# Fitting a nanobody to a LysR family regulator

The surface to be covered is a patch of helices, short strands and connecting loops, where nonpolar side chains lie among polar and charged ones. It belongs to our target, a LysR family transcriptional regulator from Mitsuaria sp. TWR114.

Target sequence, possibly a single domain: MSLRHARVLLALRDTGNISAAADLLHVTQPAVSKTLAELEQGLGQTLFVRRGRNMQPTPLGRRLLVLAGKLDADLQRPPAMSPRWCAARPARCASVRPTQRSHACCPSRSPR

The binder is a 112-residue nanobody, whose framework carries three variable loops, CDR1, CDR2 and CDR3.

Starting sequence: EVQLVESGGGLVQAGGSLRLSCVASGITISDYYMAWYRQPPGNERDWVATIYDTNIYYADSVKGRFTVSRDNAKNTLYLQMNSLEPEDTATYYCWDRNNDIWGQGTLVTVSS

Backbone model:
């Protein structure tokens, strides 16, 4: 499990959905989904499922979150809110016109 | 635009079988992380199964009775439900995980 994978797991735990995790990490929703799918495919099991409004970890997901937390703490890195190239978009890439897509956070990439 | 349409629901007796279909448009279903959920009357939606590429995961309550499959030529996701029980009565939804898009649902009623 890489640091990138660990940070995606922790962001999903903290936010409960792919859109909010992508915002927290300053990446796209497909990037979060793909990272999660890579882990699940490699393990042959689902790590998060949607329950009500939020995604929740499966039993295996909870075990991996323990490991992810240890990996993140050992590196003493802030949560993945440090990168500035995604420019802290407090919530609404949707309110920003997609014309500057270099920082777009996805709602404009959701259904046309 | 992304759209999902479920069909195949109906009334069936306990022990019977039913196959649900989810026809997608606006996406290529083989490239997406998709799931089946169900909402029993008066209850919240519960996860049933997830498919991504060749990986398929099931909730414990349906494992061994339900099978997910995909027909890429028809851009359709299937849920084969065998050995149905009255507790399987619900509206069944397909869900596109990446875009957070739901179909309108198809009602399955299992009589005792």
């Amino acid at each position: 499990m890489s640091l990138r994978h660990a940070r995606v797991l922790l962001a999903l735990r903290d936010t409960g959905n792919i859109s909010a995790a992508a915002d927290l990490l300053h990446v796209t929703q497909p990037a979060v989904s793909k990272t999660l799918a890579e882990l699940e495919q490699g393990l042959g099991q689902t790590l998060f499922v949607r329950r009500g409004r939020n995604m929740q970890p499966t039993p295996l997901g909870r075990r991996l979150l323990v490991l992810a937390g240890k990996l993140d703490a050992d590196l003493q890195r802030p949560p993945a809110m440090s990168p500035r190239w995604c420019a802290a978009r407090p919530a609404r890439c949707a309110s920003v016109r997609p014309t500057q897509r270099s920082h777009a956070c996805c709602p404009s990439r959701s259904p046309r | 635009e992304v759209q999902l349409v479920e069909s195949g629901g109906g009334l069936v007796q306990a022990g019977g079988s039913l196959r649900l279909s989810c026809v997608a448009s606006g996406i290529t279903i083989s490239d997406y992380y998709m799931a089946w959920y169900r909402q029993p009357p008066g209850n919240e939606r519960d996860w049933v199964a997830t498919i991504y590429d060749t990986n398929i995961y099931y909730a414990d309550s349906v494992k061994g009775r339900f099978t997910v499959s995909r027909d890429n030529a028809k851009n359709t996701l299937y849920l084969q439900m065998n050995s149905l029980e009255p507790e399987d009565t619900a509206t069944y939804y397909c869900w596109d995980r990446n875009n957070d898009i739901w179909g309108q649902g198809t009602l399955v009623t299992v009589s005792s």

Numbering runs sequentially along each chain and follows no antibody scheme. Every structure and binding effect described here is computed, and none is measured. Each round alters the working design, meaning the best binder so far. We begin with one that cannot be placed reliably on the target.

## Round 1: N55T+W95D

In the N55T+W95D variant, predicted binding is weaker than in the working design. The binder gains a branched threonine in CDR2 and trades a large aromatic ring for a small acid in CDR3. With no dependable pose for either design, we cannot assign the loss to a contact, and the pair is dropped.

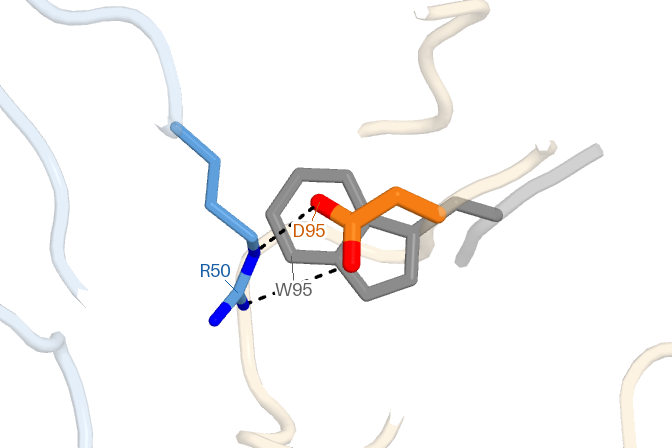
The binder's W95D substitution, with the old side chain gray, the new one orange and target Arg50 blue. Each close-up shows one of several predicted models, with close polar atoms joined by dashes; the text follows the consensus of the predictions, so the two can differ.

## Round 2: R97Y

Against the working design, R97Y is predicted to lose on binding. A flexible, positive side chain in CDR3 becomes a stiff, neutral ring. The binder's placement remains uncertain, so contacts offer no explanation, and Arg97 stays.

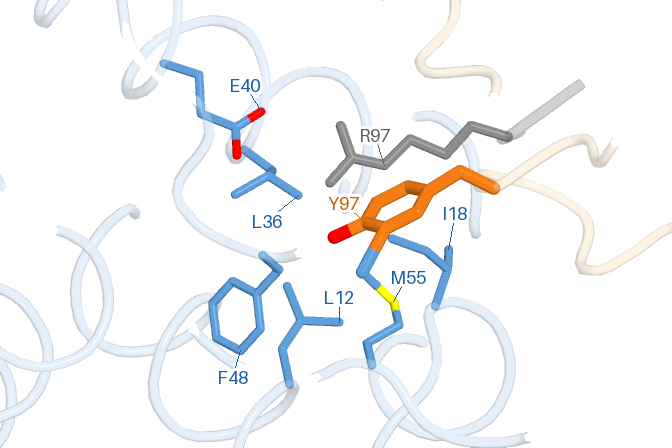
R97Y with target Leu12, Ile18, Leu36, Glu40, Phe48 and Met55.

## Round 3: Y33W+N55Y

Compared with the working design, Y33W+N55Y produces looser modelled binding. Both substitutions add aromatic bulk, one in CDR1 and one in CDR2. Large rings can bury a lot of surface, but no well-defined complex emerges here, and neither substitution is kept.

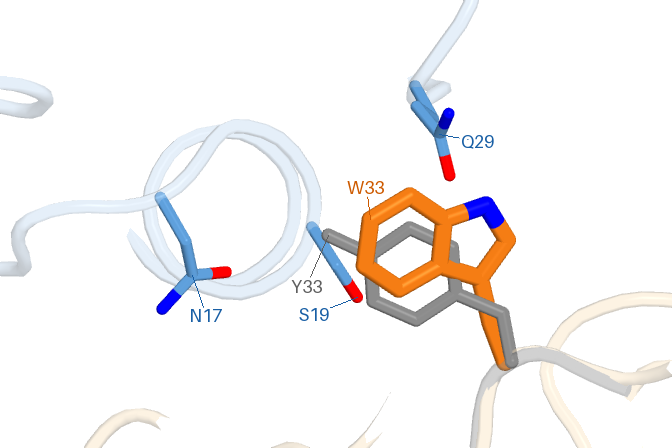
Y33W with target Asn17, Ser19 and Gln29, the old binder laid onto the new pose.

## Round 4: R97E

Following R97E, the binder is expected to hold the target less tightly than the working design does. This reverses a charge in CDR3, but without a trustworthy pose we cannot say which target residues feel it. The substitution is discarded.

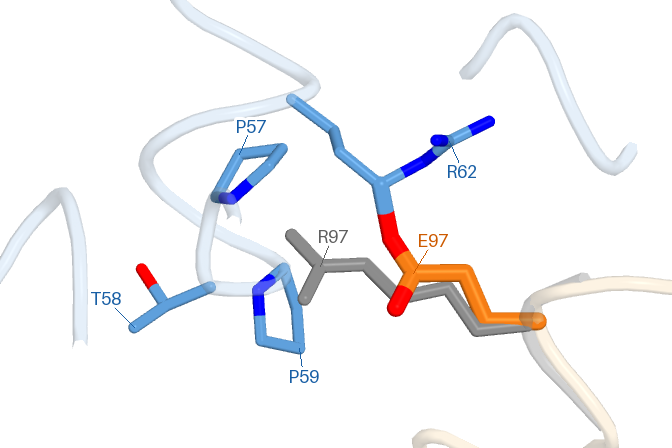
R97E with target Pro57, Thr58, Pro59 and Arg62, the old binder laid onto the new pose.

## Round 5: Y52R

For Y52R, computed binding is lower than for the working design. An aromatic ring in CDR2 gives way to a long, positive side chain. The interface is again unresolved, and the binder keeps Tyr52.

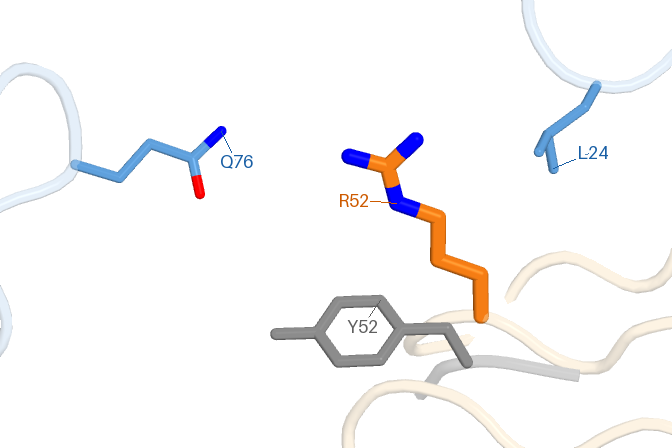
Y52R with target Leu24 and Gln76, the old binder laid onto the new pose.

## Round 6: Y33G

The binder with Y33G is a weaker predicted hit than the working design. Glycine removes a CDR1 side chain and frees the backbone. Either effect could be costly, though no reliable contacts are available to tell us. Tyr33 is retained.

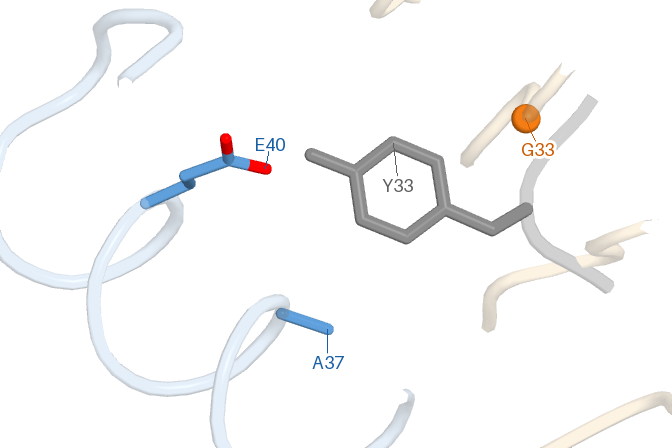
Y33G with target Ala37 and Glu40.

## Round 7: Y57L

In the Y57L variant, predicted binding is stronger than in the working design. The binder now takes a well-defined position, with Leu57 of CDR2 resting against target Glu40, Gly44 and Gln45. Glycine leaves the target's backbone exposed, and a nonpolar side chain with less reach than tyrosine may settle there more easily. Y57L is carried forward.

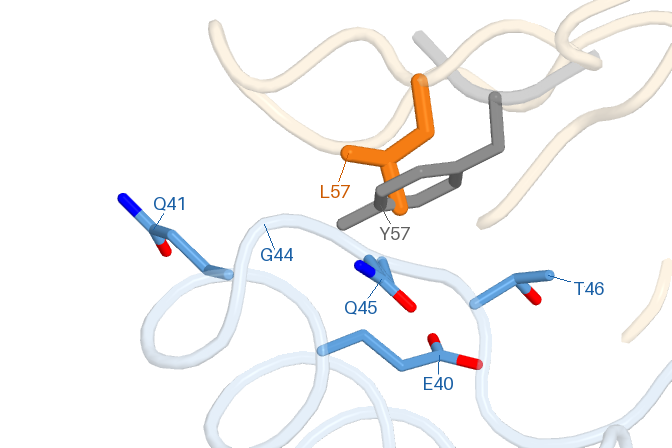
Y57L with target Glu40, Gln41, Gly44, Gln45 and Thr46.

## Round 8: N55T

Against the working design, N55T is predicted to lose heavily on binding. The binder's Asn55 lies against target Gln41, whereas the threonine variant has no dependable placement. Threonine branches right beside the backbone, which may disturb this part of CDR2. We set it aside.

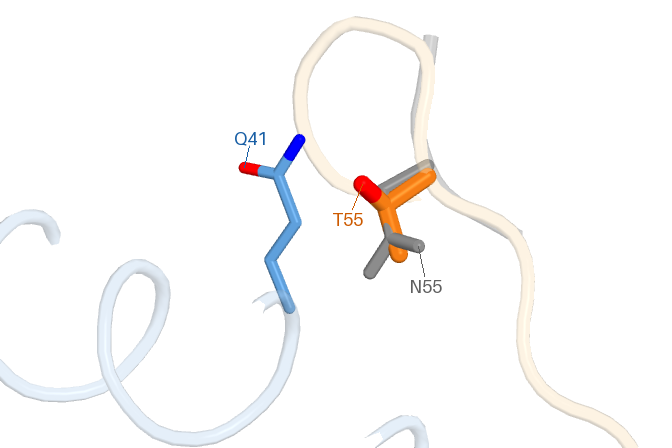
N55T with target Gln41, the variant laid onto the earlier design's pose.

## Round 9: N55R

Compared with the working design, N55R produces much looser modelled binding. The compact amide beside target Gln41 becomes a long, charged group, and the pose turns uncertain. Length or charge may be the trouble, though neither would explain threonine's result. Asn55 stays.

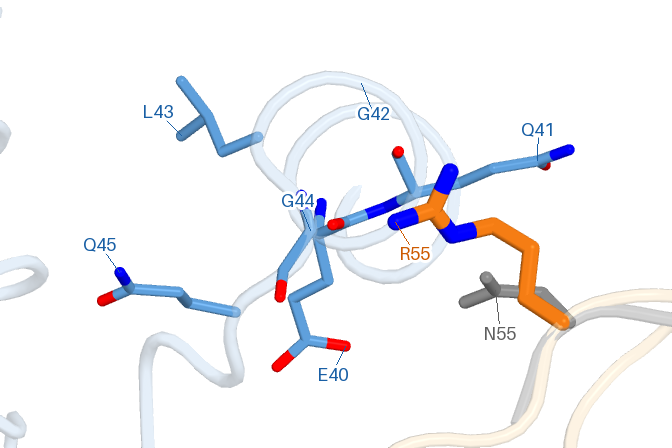
N55R with target Glu40 through Gln45, the variant laid onto the earlier design's pose.

## Round 10: W95F+N98V

Following W95F+N98V, the binder is expected to hold the target far less tightly. In the working design's CDR3, Trp95 presses against target Arg50 and Met55, while Asn98 hydrogen-bonds to target Ser33. Phenylalanine offers a smaller ring, and valine's side chain cannot form that bond. Either could explain why the variant has no settled pose, and both are dropped.

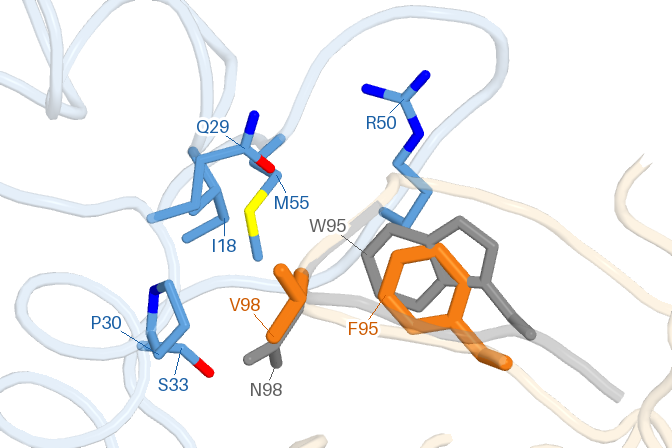
W95F+N98V with target Ile18, Gln29, Pro30, Ser33, Arg50 and Met55.

## Round 11: W95V+N98Y

For W95V+N98Y, computed binding is far lower than for the working design. Valine removes the ring that meets target Arg50 and Met55, and tyrosine puts a bulky group where an amide bonds to target Ser33. The placement becomes unreliable. We again cannot separate the two effects, and keep neither substitution.

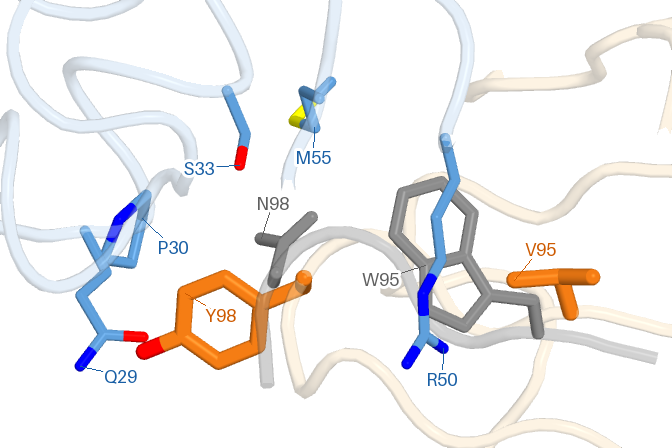
W95V+N98Y with target Gln29, Pro30, Ser33, Arg50 and Met55.

## Round 12: L57N+R97H

The binder with L57N+R97H is a much weaker predicted hit than the working design. Asparagine puts a polar group where Leu57 meets target Glu40, Gly44 and Gln45. Histidine shortens the binder's Arg97, which lies along target Ile18, Leu36 and Met55, hydrogen-bonds to the backbone and side chain of Ser33, and forms a salt bridge with Glu40. No clear pose survives, either substitution could be responsible, and the pair is rejected.

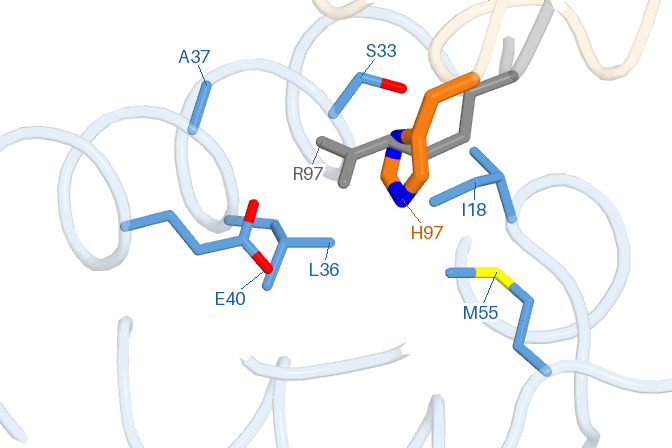
R97H with target Ile18, Ser33, Leu36, Ala37, Glu40 and Met55.

## Round 13: L57W

In the L57W variant, predicted binding is far weaker than in the working design. Leucine's fit against target Glu40, Gly44 and Gln45 gives way to an undefined interface. Since tyrosine also fares worse than leucine, this spot may have limited room or may disfavor a ring bearing a polar group. Leu57 stays.

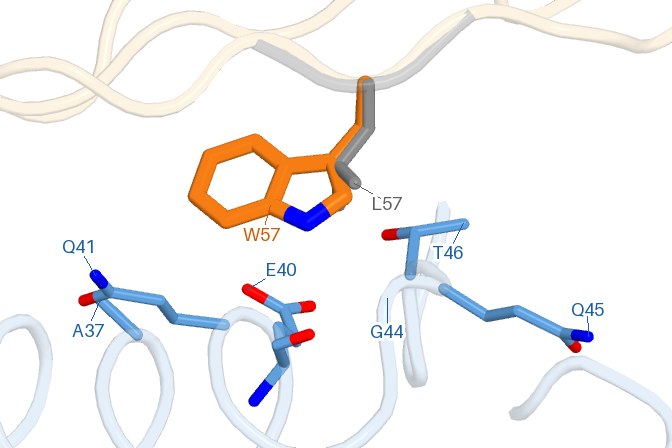
L57W with target Ala37, Glu40, Gln41, Gly44, Gln45 and Thr46, the variant laid onto the earlier design's pose.

## Round 14: R97M

Against the working design, R97M is predicted to win on binding by a wide margin. Met97 in CDR3 keeps arginine's contacts with target Ile18, Leu36 and Met55, while giving up the hydrogen bonds to Ser33 and the salt bridge with Glu40.

How can losing bonds help? Burying a charge means stripping away its water, and polar partners do not always repay that cost. Methionine plausibly suits this nonpolar cluster because it is flexible like arginine but uncharged. R97M joins Y57L in the working design.

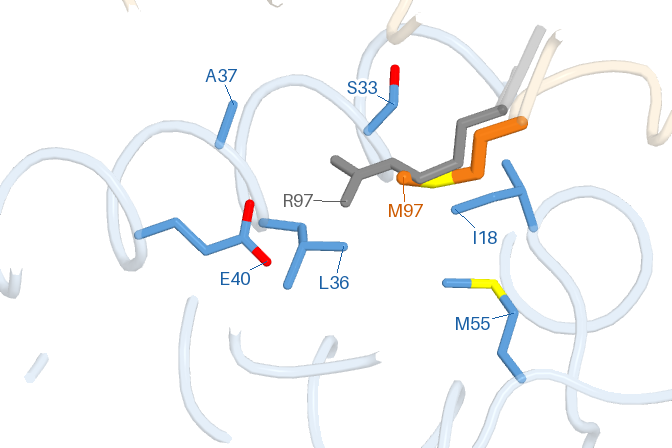
R97M with target Ile18, Ser33, Leu36, Ala37, Glu40 and Met55.

## Round 15: N55L+L57F

Compared with the working design, N55L+L57F produces tighter modelled binding. Going in, the binder's Asn55 touches target Gln41, and Leu57 now touches Gly44, Gln45 and Thr46. The new residues keep these partners, with Leu55 adding target Ala37 and Phe57 adding Glu40.

Neighboring binder residues adjust too. Tyr33 gains contact with target Ile18 and a hydrogen bond to the Ala37 backbone, Tyr52 shifts from target Lys34 to Ser33, and Met97 loses touch with target Leu36. Broader nonpolar coverage by CDR2 may explain the gain, but neither substitution can be credited alone. Both are carried forward.

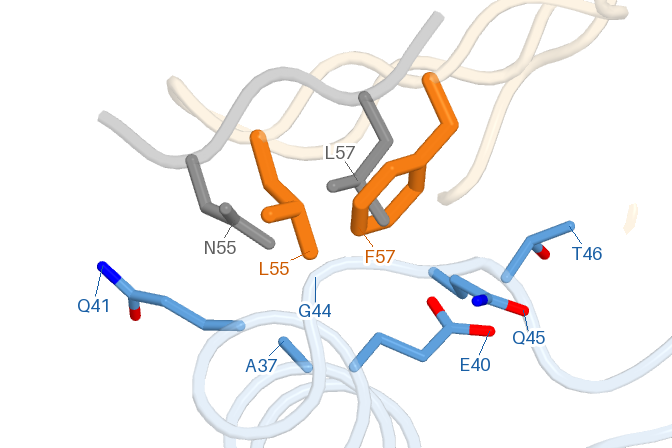
N55L+L57F with target Ala37, Glu40, Gln41, Gly44, Gln45 and Thr46.

## Round 16: D100N

Following D100N, the binder is expected to hold the target far less tightly than the working design does. Asp100 in CDR3 touches target Asn17 and forms a salt bridge with Arg50. Asparagine has nearly the same shape but no charge, and the variant cannot be placed reliably. That suggests this charge pair matters, and Asp100 stays.

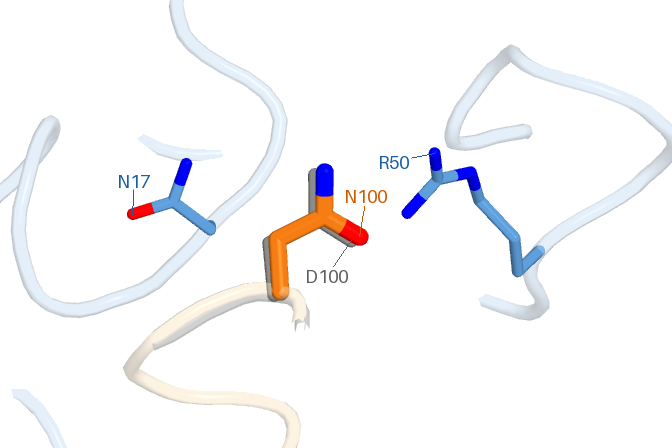
D100N with target Asn17 and Arg50, the variant laid onto the earlier design's pose.

## Round 17: T50V

For T50V, computed binding is far lower than for the working design. The binder's Thr50 in CDR2 only grazes target Thr46, yet swapping its hydroxyl for a methyl leaves the pose uncertain. So slight a contact does not explain the loss; perhaps the hydroxyl supports the binder's own structure. Thr50 is retained.

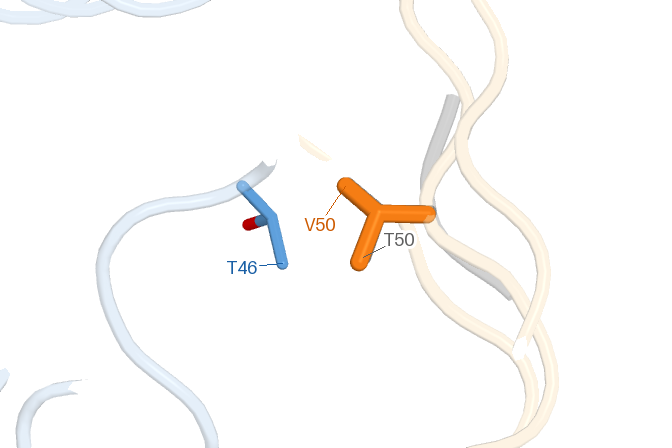
T50V with target Thr46, the variant laid onto the earlier design's pose.

## The resulting design: N55L+L57F+R97M

The best design overall carries N55L+L57F+R97M, with position 57 passing from tyrosine through leucine to phenylalanine. Its predicted binding is far better than the starting design's, and its interface is modelled with confidence.

Final sequence: EVQLVESGGGLVQAGGSLRLSCVASGITISDYYMAWYRQPPGNERDWVATIYDTLIFYADSVKGRFTVSRDNAKNTLYLQMNSLEPEDTATYYCWDMNNDIWGQGTLVTVSS

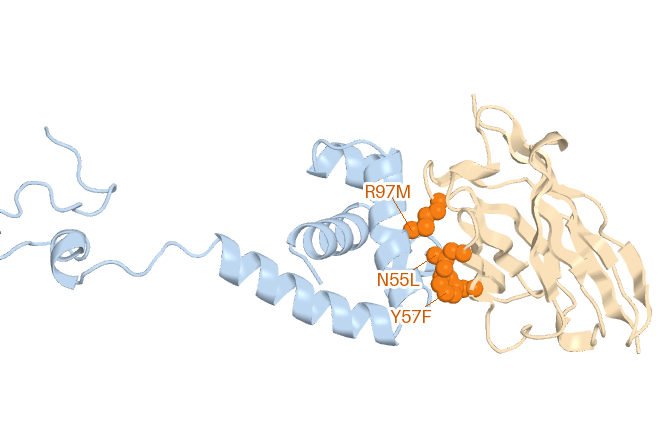
The whole final complex, with the target pale blue, the binder pale orange and the side chains of N55L+L57F+R97M as orange spheres.

## What this target wants from a binder

The predictions favor a flexible, nonpolar side chain at binder position 97, where methionine meets target Ile18 and Met55. In CDR2 they favor leucine at 55 together with phenylalanine at 57, covering target residues between Ala37 and Thr46.

Unchanged residues supply the rest of the modelled interface. Target Arg50 is surrounded by the binder's aromatic Trp95, Tyr37 and Trp102 and paired with acidic Asp100, while binder Trp47 covers target Thr46 and Val49. Of these, Tyr37, Trp47 and Trp102 are framework residues that no round tests. The binder's Tyr33 and Tyr52 lay their rings against target Ser33 and Ala37, with Tyr33 hydrogen-bonding to Glu40 and the Ala37 backbone. The amide of binder Asn98 bonds to target Gln29 and Ser33, and the CDR3 backbone pairs with that of target Ile18 and Ser19.

The predictions disfavor removing the charge at binder position 100 or the hydroxyl at 50, placing threonine or arginine at 55, using tyrosine or tryptophan at 57, and replacing Trp95 and Asn98 together in either way tried. In the starting design they also disfavor tyrosine or glutamate at 97, glycine at 33 and arginine at 52. Each charge has to be judged in its surroundings: the predictions favor keeping the salt bridge to target Arg50 and trading the one to Glu40 for an uncharged fit.